The starting design is a 125-residue nanobody that sits against its target, a Pirin N-terminal domain-containing protein, using all three CDR loops. All structures and binding effects described here are computed, and none is measured.

Target sequence: MSPQFRKIDAATLHYLPASDRHPADTYFHFSFAAYHNPDNIQFGALRVLNDDNVNPHDGFGRHPHRDMEIVSYVVSGKLTHWDNATKVEATLGRGDVQVVTAGTGVWHSELNRDDEWCRFLQIWILPPAANLPVRYAQRRFDPEARLNRLLHIVGNTDNRHEVPLYLNQDVNLYVSELQDPEARVTFTVQAGRQAYVNNIEGRVAVKGVAELDERDALEVVGPAELEFSLAGPTAHFIVIEMAESAER

Starting design: EVQLVESGGGLVQPGGSLRLSCAASRFNLYMALNYWVRQAPGKGLEWVSEIGGYVDDTKYPDSVKGRFTISRDNAKNTLYLQMNSLRPEDTAVYYCAAIALVPYYYDPDEDLVYRGQGTLVTVSS

The predicted pose of the binder on its target:
Amino acid sequence: MSPQFRKIDAATLHYLPASDRHPADTYFHFSFAAYHNPDNIQFGALRVLNDDNVNPHDGFGRHPHRDMEIVSYVVSGKLTHWDNATKVEATLGRGDVQVVTAGTGVWHSELNRDDEWCRFLQIWILPPAANLPVRYAQRRFDPEARLNRLLHIVGNTDNRHEVPLYLNQDVNLYVSELQDPEARVTFTVQAGRQAYVNNIEGRVAVKGVAELDERDALEVVGPAELEFSLAGPTAHFIVIEMAESAER
Amino acid sequence: EVQLVESGGGLVQPGGSLRLSCAASRFNLYMALNYWVRQAPGKGLEWVSEIGGYVDDTKYPDSVKGRFTISRDNAKNTLYLQMNSLRPEDTAVYYCAAIALVPYYYDPDEDLVYRGQGTLVTVSS
């Protein structure tokens, strides 16, 4: 089976600027809130990828989630989480990750308590079943662990003993930050799998396929071998890998 | 402005079937809990069916279980109610309703509950 690639230019993402009713400049990769595009609802199990840049001293106040797996990846600034299950406040910075299994229901907030903007990725993964137990986990990662290499930050239930964080759904998340012009980072999308690549910062090349600017994305349907290298001074990107699905 | 518009109501004989539709605009049903409720003449609102926003987790009261089926087409942003084996006591105005699961911004004054104008179902000989 031949690989399929589709580049998504950042200019085509739906943009919602900050306002009195929205605390962030947000780019939506998929249909969300009032934005509906029937050809752009999801990519397999990946339902939401929102690139939020949150105003200082603002944020997403206490709100409910149910039946969703939610990952936050902090790009810059600090993000403060609170939820009614743990009742503990936690603050995350660049490269840090949190995972929430909303399951039967949880209330939480995501605030920027600082004087600087906070940019983070909000990622929603469809759960394998309704009414899973509520769960929260977080991890601080050493920046060197993703430097010029691919770091597996979130795994599935099969590899949860080898990866610091996991989801109940069969989805894997990897990040990389390239700074060495000689670095070559490879990733295999197996047959029966697909991946969503998002270049968060800088410019990355995918050999023989595309170059991705900030907020560009690439859809990949396996089998495919991907090779990442610098196309600018730096690059910072995420790979979200999942079972192949025709659902869009 | 959020709109939920029901259709598919009408006159049907006992034992018959109808399929109701609810089309949403400027609101994504697949990000909300979705309901069908009904109001029979002279009665209050009665819950009829529920489907979860992200996972097909459906619920029904005993009065309709086995006869009614709720479903949603996310690409069409449309909620459905398939009603089979209809009885005279099913005569009512049927409304679709939604409760937003995740307001992505904090606004304590924003409505989280939406309801359409309804569609009339009459079951009689």
């Amino acid at each position: 089976m031949s690989p399929q690639f589709r580049k998504i230019d950042a200019a085509t993402l739906h943009y919602l600027p900050a306002s009195d009713r929205h605390p962030a400049d947000t780019y939506f990769h998929f249909s969300f809130a009032a934005y509906h595009n029937p050809d752009n609802i999801q990519f397999g199990a990946l339902r939401v990828l929102n690139d939020d840049n949150v105003n200082p001293h603002d944020g997403f106040g206490r709100h409910p989630h149910r039946d969703m797996e939610i990952v936050s990846y902090v790009v810059s600034g600090k993000l403060t989480h609170w939820d009614n299950a743990t009742k503990v406040e936690a603050t995350l910075g660049r490269g840090d990750v949190q995972v929430v299994t909303a399951g039967t229901g949880v209330w939480h907030s995501e605030l920027n308590r600082d004087d600087e903007w906070c940019r983070f990725l909000q990622i929603w993964i469809l759960p394998p079943a309704a009414n899973l137990p509520v769960r929260y986990a977080q991890r601080r990662f050493d920046p060197e662990a993703r430097l010029n290499r691919l770091l597996h930050i979130v795994g599935n239930t099969d590899n949860r003993h080898e990866v610091p964080l996991y989801l109940n759904q069969d989805v894997n998340l990897y990040v990389s930050e390239l700074q060495d012009p000689e670095a070559r980072v490879t990733f295999t999308v197996q047959a029966g799998r697909q991946a969503y690549v998002n270049n968060i910062e800088g410019r990355v090349a995918v050999k023989g396929v595309a170059e991705l600017d900030e907020r560009d994305a690439l859809e990949v349907v396996g089998p495919a071998e991907l090779e990442f290298s610098l196309a600018g001074p730096t690059a910072h990107f995420i790979v979200i890998e999942m079972a192949e699905s025709a659902e869009r | 402005e959020v709109q939920l518009v029901e259709s598919g109501g009408g006159l049907v004989q006992p034992g018959g079937s109808l399929r109701l539709s609810c089309a949403a605009s400027r609101f994504n049903l697949y990000m909300a809990l979705n309901y069908w409720v009904r109001q029979a003449p002279g009665k209050g609102l009665e819950w009829v069916s529920e489907i979860g926003g992200y996972v097909d987790d459906t619920k029904y009261p005993d009065s309709v279980k086995g006869r009614f089926t709720i479903s949603r087409d996310n690409a069409k942003n449309t909620l459905y109610l398939q009603m089979n084996s209809l009885r005279p006591e099913d005569t009512a105005v049927y409304y679709c309703a939604a409760i937003a699961l995740v307001p992505y911004y904090y606004d304590p004054d924003e409505d989280l509950v939406y309801r359409g104008q309804g569609t009339l179902v009459t079951v009689s000989s």

Residues are numbered sequentially along each chain, not by an antibody scheme. In the binder's CDR1, Asn28, Tyr30 and Met31 lie along the target loop from Ser31 to His36. CDR2 meets target Arg66 to Met68 and the loop around Pro127, while CDR3 rests on aromatic target residues including Phe32, Phe60 and Trp124.

The first trial changes Met31 to Phe and Tyr105 to Phe. The methionine packs against target Phe32 and Trp124, and the tyrosine against target Arg21. The substitutions greatly reduce predicted affinity. The variant cannot be placed reliably on the target, so no contacts are available to explain the loss.

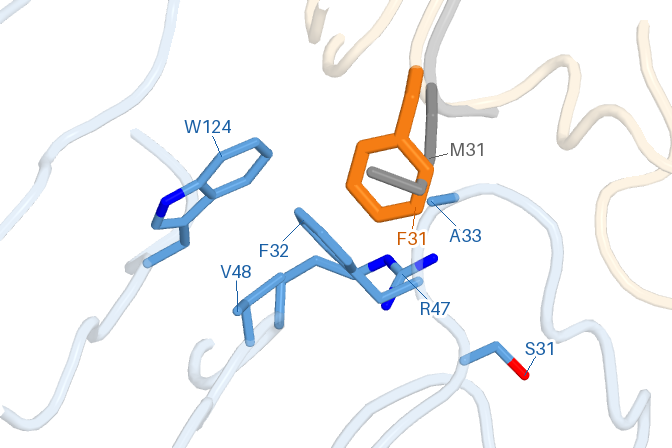
Met31 to Phe, with the old side chain in gray, the new one in orange, and target residues including Phe32, Arg47 and Trp124 in blue. Dashes in these pictures mark polar contacts in a single prediction; only those that persist from model to model count as bonds in the text.

Again from the starting design, Lys59 to Arg is paired with Tyr106 to Phe. Lys59 lies near the like charge of target Arg66, and Tyr106 touches target Gly61. Checked in silico, the pair looks like a major downgrade. Both changes are chemically conservative, but no dependable pose emerges and the cause remains open.

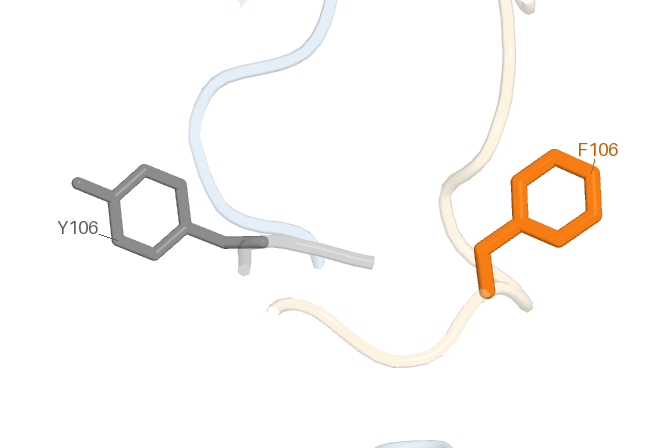
Tyr106 to Phe, with the old binder overlaid on the new pose and no target residue near enough to draw.

The next trial combines Asn28 to Trp with Glu110 to Asp. Asn28 hydrogen-bonds to the backbone of target Ala33 and Tyr35, while binder Glu110 has no lasting target contact. Per the model, the pair probably enhances recognition greatly, and it becomes the best design so far. Trp28 lies against target Ala34 and His36, and the pose shifts, moving binder Met31 off target Trp124 and onto Ser31 and Ala33. Asp110 also lacks a steady contact, so packing by the broad indole ring is the likelier cause, though it is not isolated.

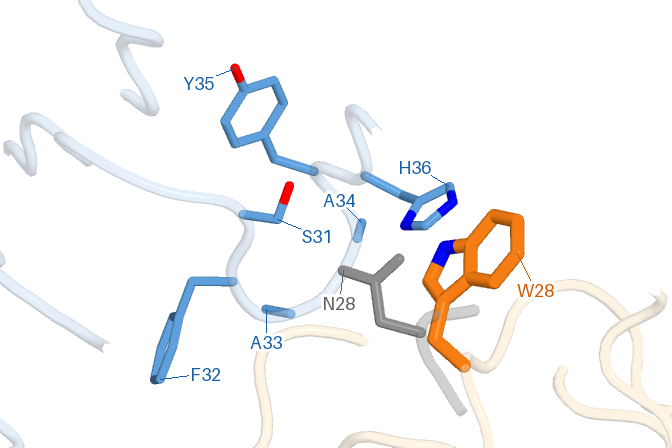
Asn28 to Trp beside the target loop from Ser31 to His36.

On that background come Val55 to Leu and Ala100 to Pro. Val55 contacts target Asp67, Pro127 and Ala130, and Ala100 grazes target Pro64. Following the substitutions, predicted binding is enhanced, and both are carried forward. Each new residue keeps the same partners, although binder Asp57 loses a hydrogen bond to target Asn131. Leucine may fill its site more fully, or proline may stiffen CDR3; the contacts do not settle the matter.

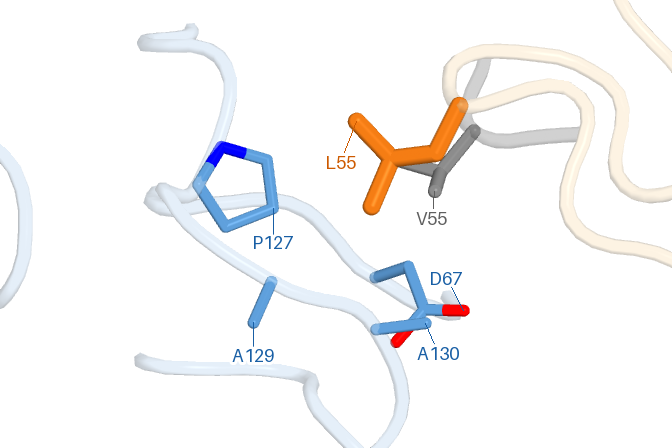
Val55 to Leu with target Asp67, Pro127, Ala129 and Ala130.

Here Pro103 to Gln is examined, at a CDR3 position resting on target Phe32, Phe60 and His63. Modelled binding is essentially unaffected, and proline stays. Glutamine keeps both phenylalanine contacts and hydrogen-bonds to the target's Glu110 and Gln122. Those bonds may only repay the cost of removing water from its amide.

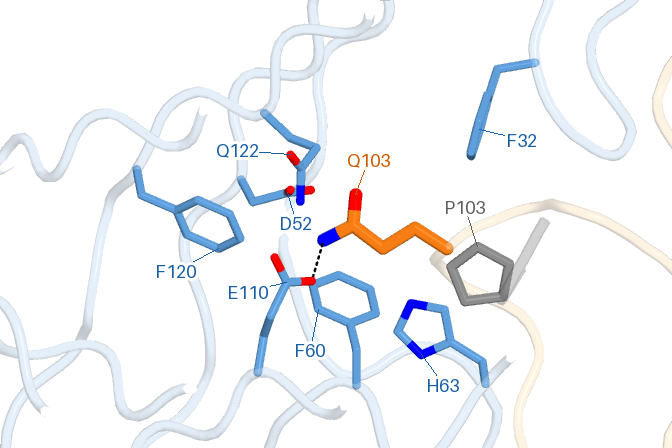
Pro103 to Gln among target Phe32, Phe60, His63, Glu110 and Gln122.

Tyr104 to Asp is then tried with Leu112 to Tyr. Tyr104 nestles among target His22, Phe28, Phe32, Ala33 and Phe60, and Leu112 touches target Trp107. The substitutions sharply reduce computed affinity. Asp104 merely brushes target Arg21, whereas Tyr112 keeps target Trp107 and adds Pro64 and a hydrogen bond to the Arg62 backbone. The loss probably stems from position 104, where a short, charged side chain is a poor match for a largely aromatic pocket.

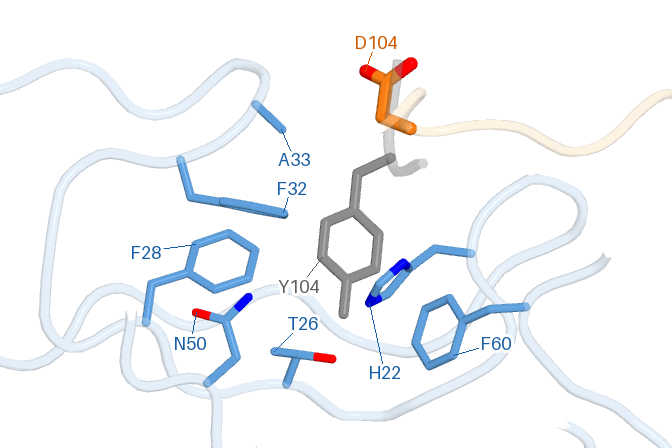
Tyr104 to Asp with target His22, Phe28, Phe32, Ala33 and Phe60.

Glu50 to Phe and Lys59 to Ser both concern target Arg66, which forms a salt bridge with the glutamate and lies close to the lysine. In silico, this looks like a large downgrade. Phe50 leans on the arginine, and Ser59 makes no steady contact. Ring packing and the removal of a like charge apparently cannot make up for the salt bridge.

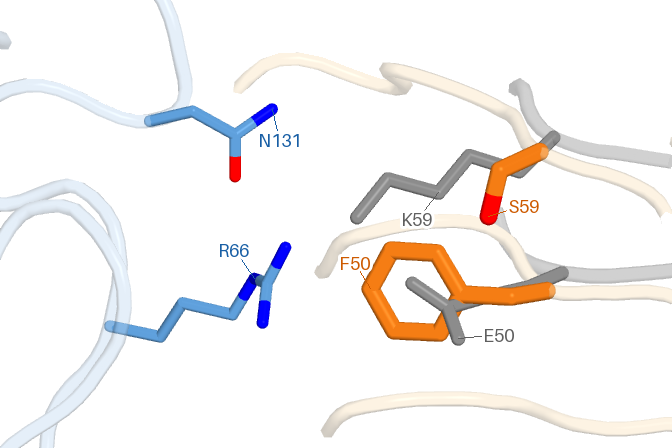
Lys59 to Ser and Glu50 to Phe with target Arg66 and Asn131.

Another trial makes Leu55 to Phe and Val102 to Ile. Leu55 sits against target Asp67, Pro127 and Ala130, and Val102 against target Phe32 and Ala33. According to the model, the pair probably impairs recognition severely. Phe55 additionally reaches target Pro128 and Ala129, and Ile102 reaches target Trp124, but binder Tyr30, Met31 and Tyr54 lose target Ile41, Ser31 and Trp124, respectively. Extra bulk at either site may unseat other parts of the interface.

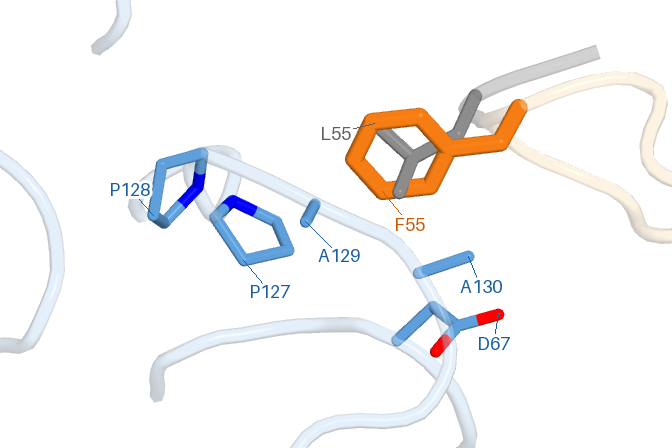
Leu55 to Phe beside target Asp67 and Pro127 to Ala130.

In CDR1, Trp28 to Asn is combined with Tyr30 to Phe. Both old residues touch target His36; Tyr30 also hydrogen-bonds to it and contacts target Ile41. Following these changes, predicted binding is much reduced. Asn28 hydrogen-bonds to target His36 and the backbone of Ala33 and Tyr35, while Phe30 lies on target Ser31, Ile41 and Arg47. Binder Glu50 also loses its salt bridge. The missing indole and the missing hydroxyl could both contribute.

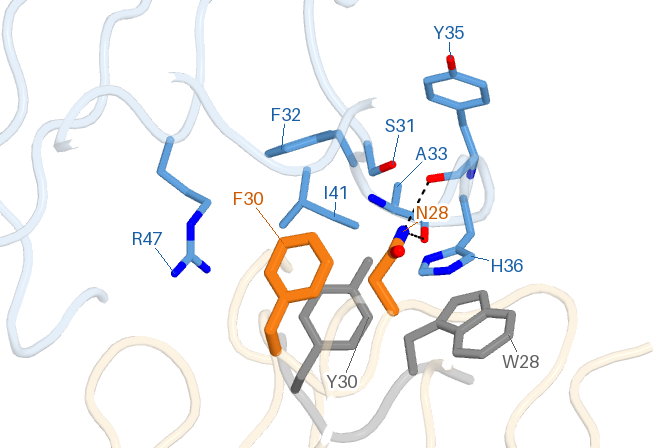
Tyr30 to Phe and Trp28 to Asn with target Ala33, Tyr35, His36, Ile41 and Arg47.

Met31 to Trp is examined alone, replacing a side chain that lies along target Ser31, Phe32 and Ala33. Modelled binding is diminished by it. Trp31 extends to target Arg47, Val48 and Trp124, while binder Tyr30 leaves target His36 and Ile41 to hydrogen-bond with Arg47. The large ring seems to gain its contacts at its neighbor's expense.

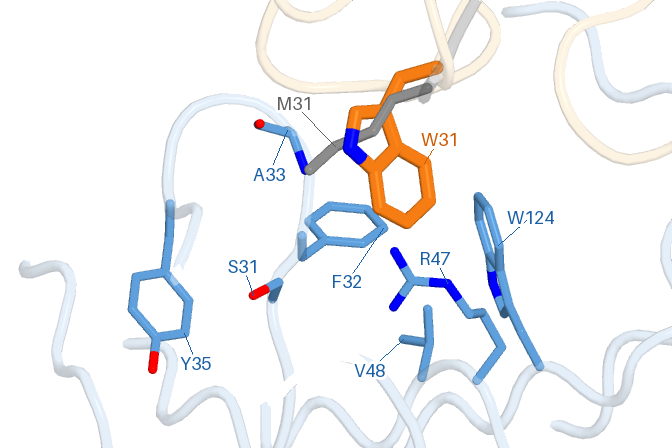
Met31 to Trp among target Phe32, Ala33, Arg47, Val48 and Trp124.

Tyr30 to Phe is next paired with Asp107 to Phe. Tyr30 engages target His36 and Ile41, and binder Asp107 forms a salt bridge with target Arg21. The substitutions strongly reduce expected affinity. The pose shifts, Phe30 trades target His36 for Arg47, and Phe107 holds target Arg21 through a backbone hydrogen bond. Each change removes a polar side-chain interaction, and either loss may matter.

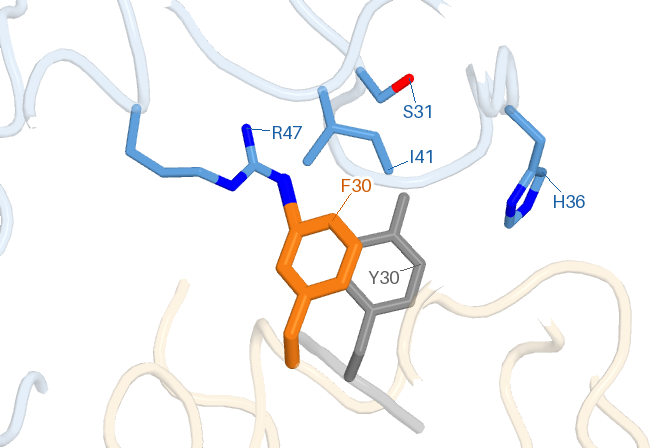
Tyr30 to Phe with target Ser31, His36, Ile41 and Arg47.

Pro108 to Asp alters a CDR3 residue with no persistent target contact. Checked computationally, it looks like an upgrade, and it joins the best design so far. Asp108 has no steady partner either, but binder Tyr104 gains contact with target Leu16. The benefit is presumably indirect, arising from loop shape or charge.

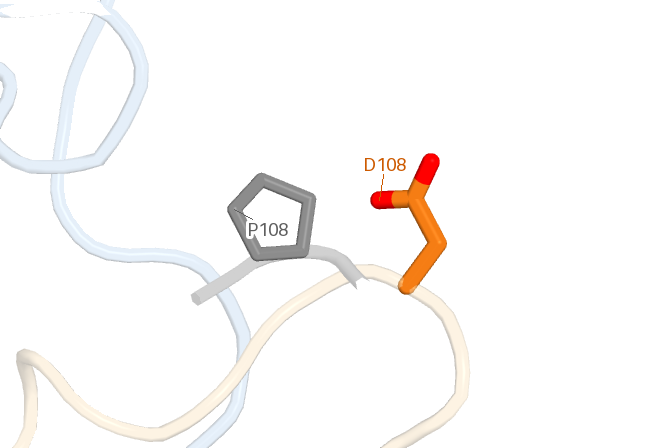
Pro108 to Asp, with the old binder overlaid on the new pose and no target residue near enough to draw.

With Asp108 in place, Tyr30 to Phe accompanies Tyr106 to Glu. Tyr30 still meets target His36 and Ile41, and Tyr106 now covers target His63, Pro64 and Trp107. Per the model, recognition is probably much impaired. Phe30 touches target His36 and Arg47 without a hydrogen bond. Glu106 moves to target Ala34 and makes a backbone hydrogen bond with target Arg21, while binder Tyr104 loses target Leu16 and Ala33. Lost aromatic packing at 106 may compound the absence of the hydroxyl at 30.

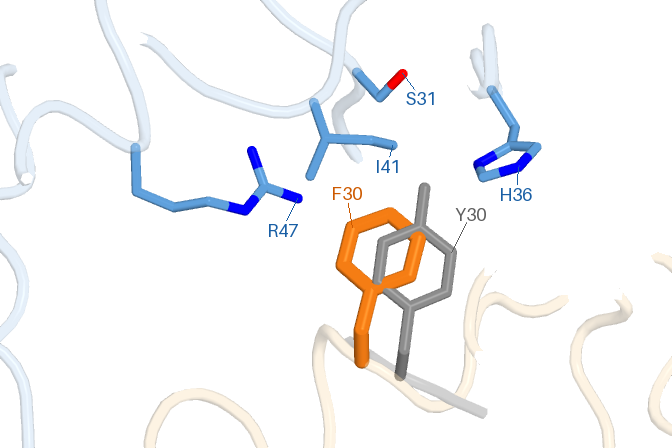
Tyr30 to Phe near target Ser31, His36, Ile41 and Arg47.

Tyr54 to Trp is tried with Asp110 to Trp. Tyr54 rests on target Arg47, Met68 and Trp124, while Asp110 only skims target Trp107. After the substitutions, computed binding is reduced. Both tryptophans keep the same partners, but binder Met31, Tyr104 and Tyr106 lose target Ser31, Leu16 and Trp107, respectively. The larger rings may disturb the fit elsewhere.

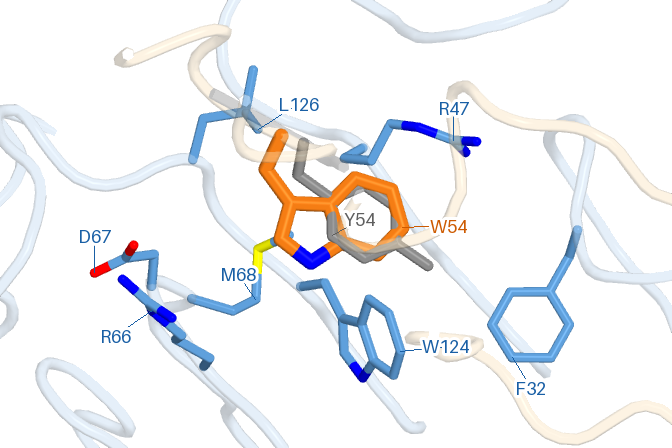
Tyr54 to Trp with target Arg47, Met68, Trp124 and Leu126.

Here Trp28 to Asn is examined with Tyr54 to Phe. Trp28 covers target Ala34 and His36, and Tyr54 touches target Arg47, Met68 and Trp124. Predicted binding is diminished by the pair. Asn28 hydrogen-bonds to the backbone of target Ala33, and Phe54 no longer reaches target Arg47. Reduced packing at either position could account for the decline.

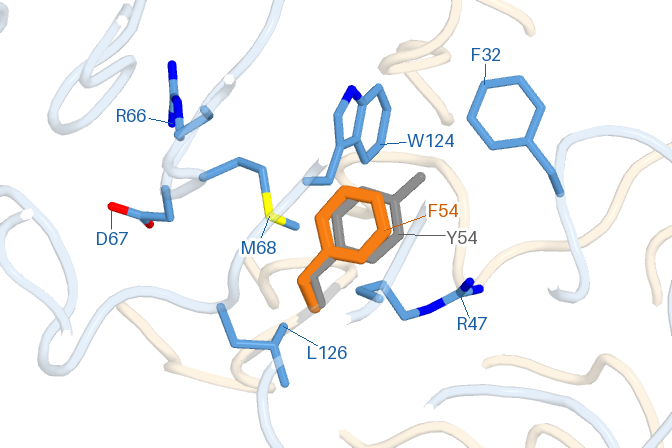
Tyr54 to Phe with target Arg47, Met68, Trp124 and Leu126.

The best design overall carries Asn28 to Trp, Val55 to Leu, Ala100 to Pro, Pro108 to Asp and Glu110 to Asp. Its predicted binding is far better than that of the starting design, and its interface is modelled with confidence.

Final design: EVQLVESGGGLVQPGGSLRLSCAASRFWLYMALNYWVRQAPGKGLEWVSEIGGYLDDTKYPDSVKGRFTISRDNAKNTLYLQMNSLRPEDTAVYYCAAIPLVPYYYDDDDDLVYRGQGTLVTVSS

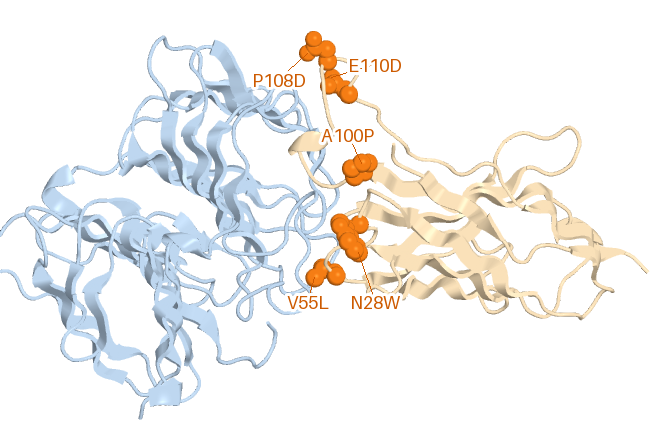
The final complex, with the target in pale blue, the binder in pale orange and side chains that differ from the start as orange spheres.

Against this target, the predictions favor aromatic and aliphatic packing supported by a few polar anchors, although paired substitutions leave most individual preferences inferred. In CDR1 they favor Trp28 over target Ala34 and His36, Tyr30 with its hydrogen bond to target His36, and flexible Met31 along target Ser31 to Ala33. In CDR2 they favor acidic Glu50 opposite target Arg66, Tyr54 on target Arg47, Met68 and Trp124, and medium-sized Leu55 by target Pro127. In CDR3 they favor compact Val102, Tyr104 in the pocket lined by target Phe28, Phe32 and Phe60, and Tyr106 across target His63, Pro64 and Trp107. Binder position 103 accepts proline or glutamine, and aspartate is preferred to proline at 108 despite having no steady contact.

The predictions weigh against bulkier residues at binder positions 31, 54, 55 and 102, acids in place of Tyr104 or Tyr106, and removal of the charge on Glu50 or Asp107. Every variant with phenylalanine at 30 is predicted to bind far worse, so the tyrosine hydroxyl there appears worth keeping.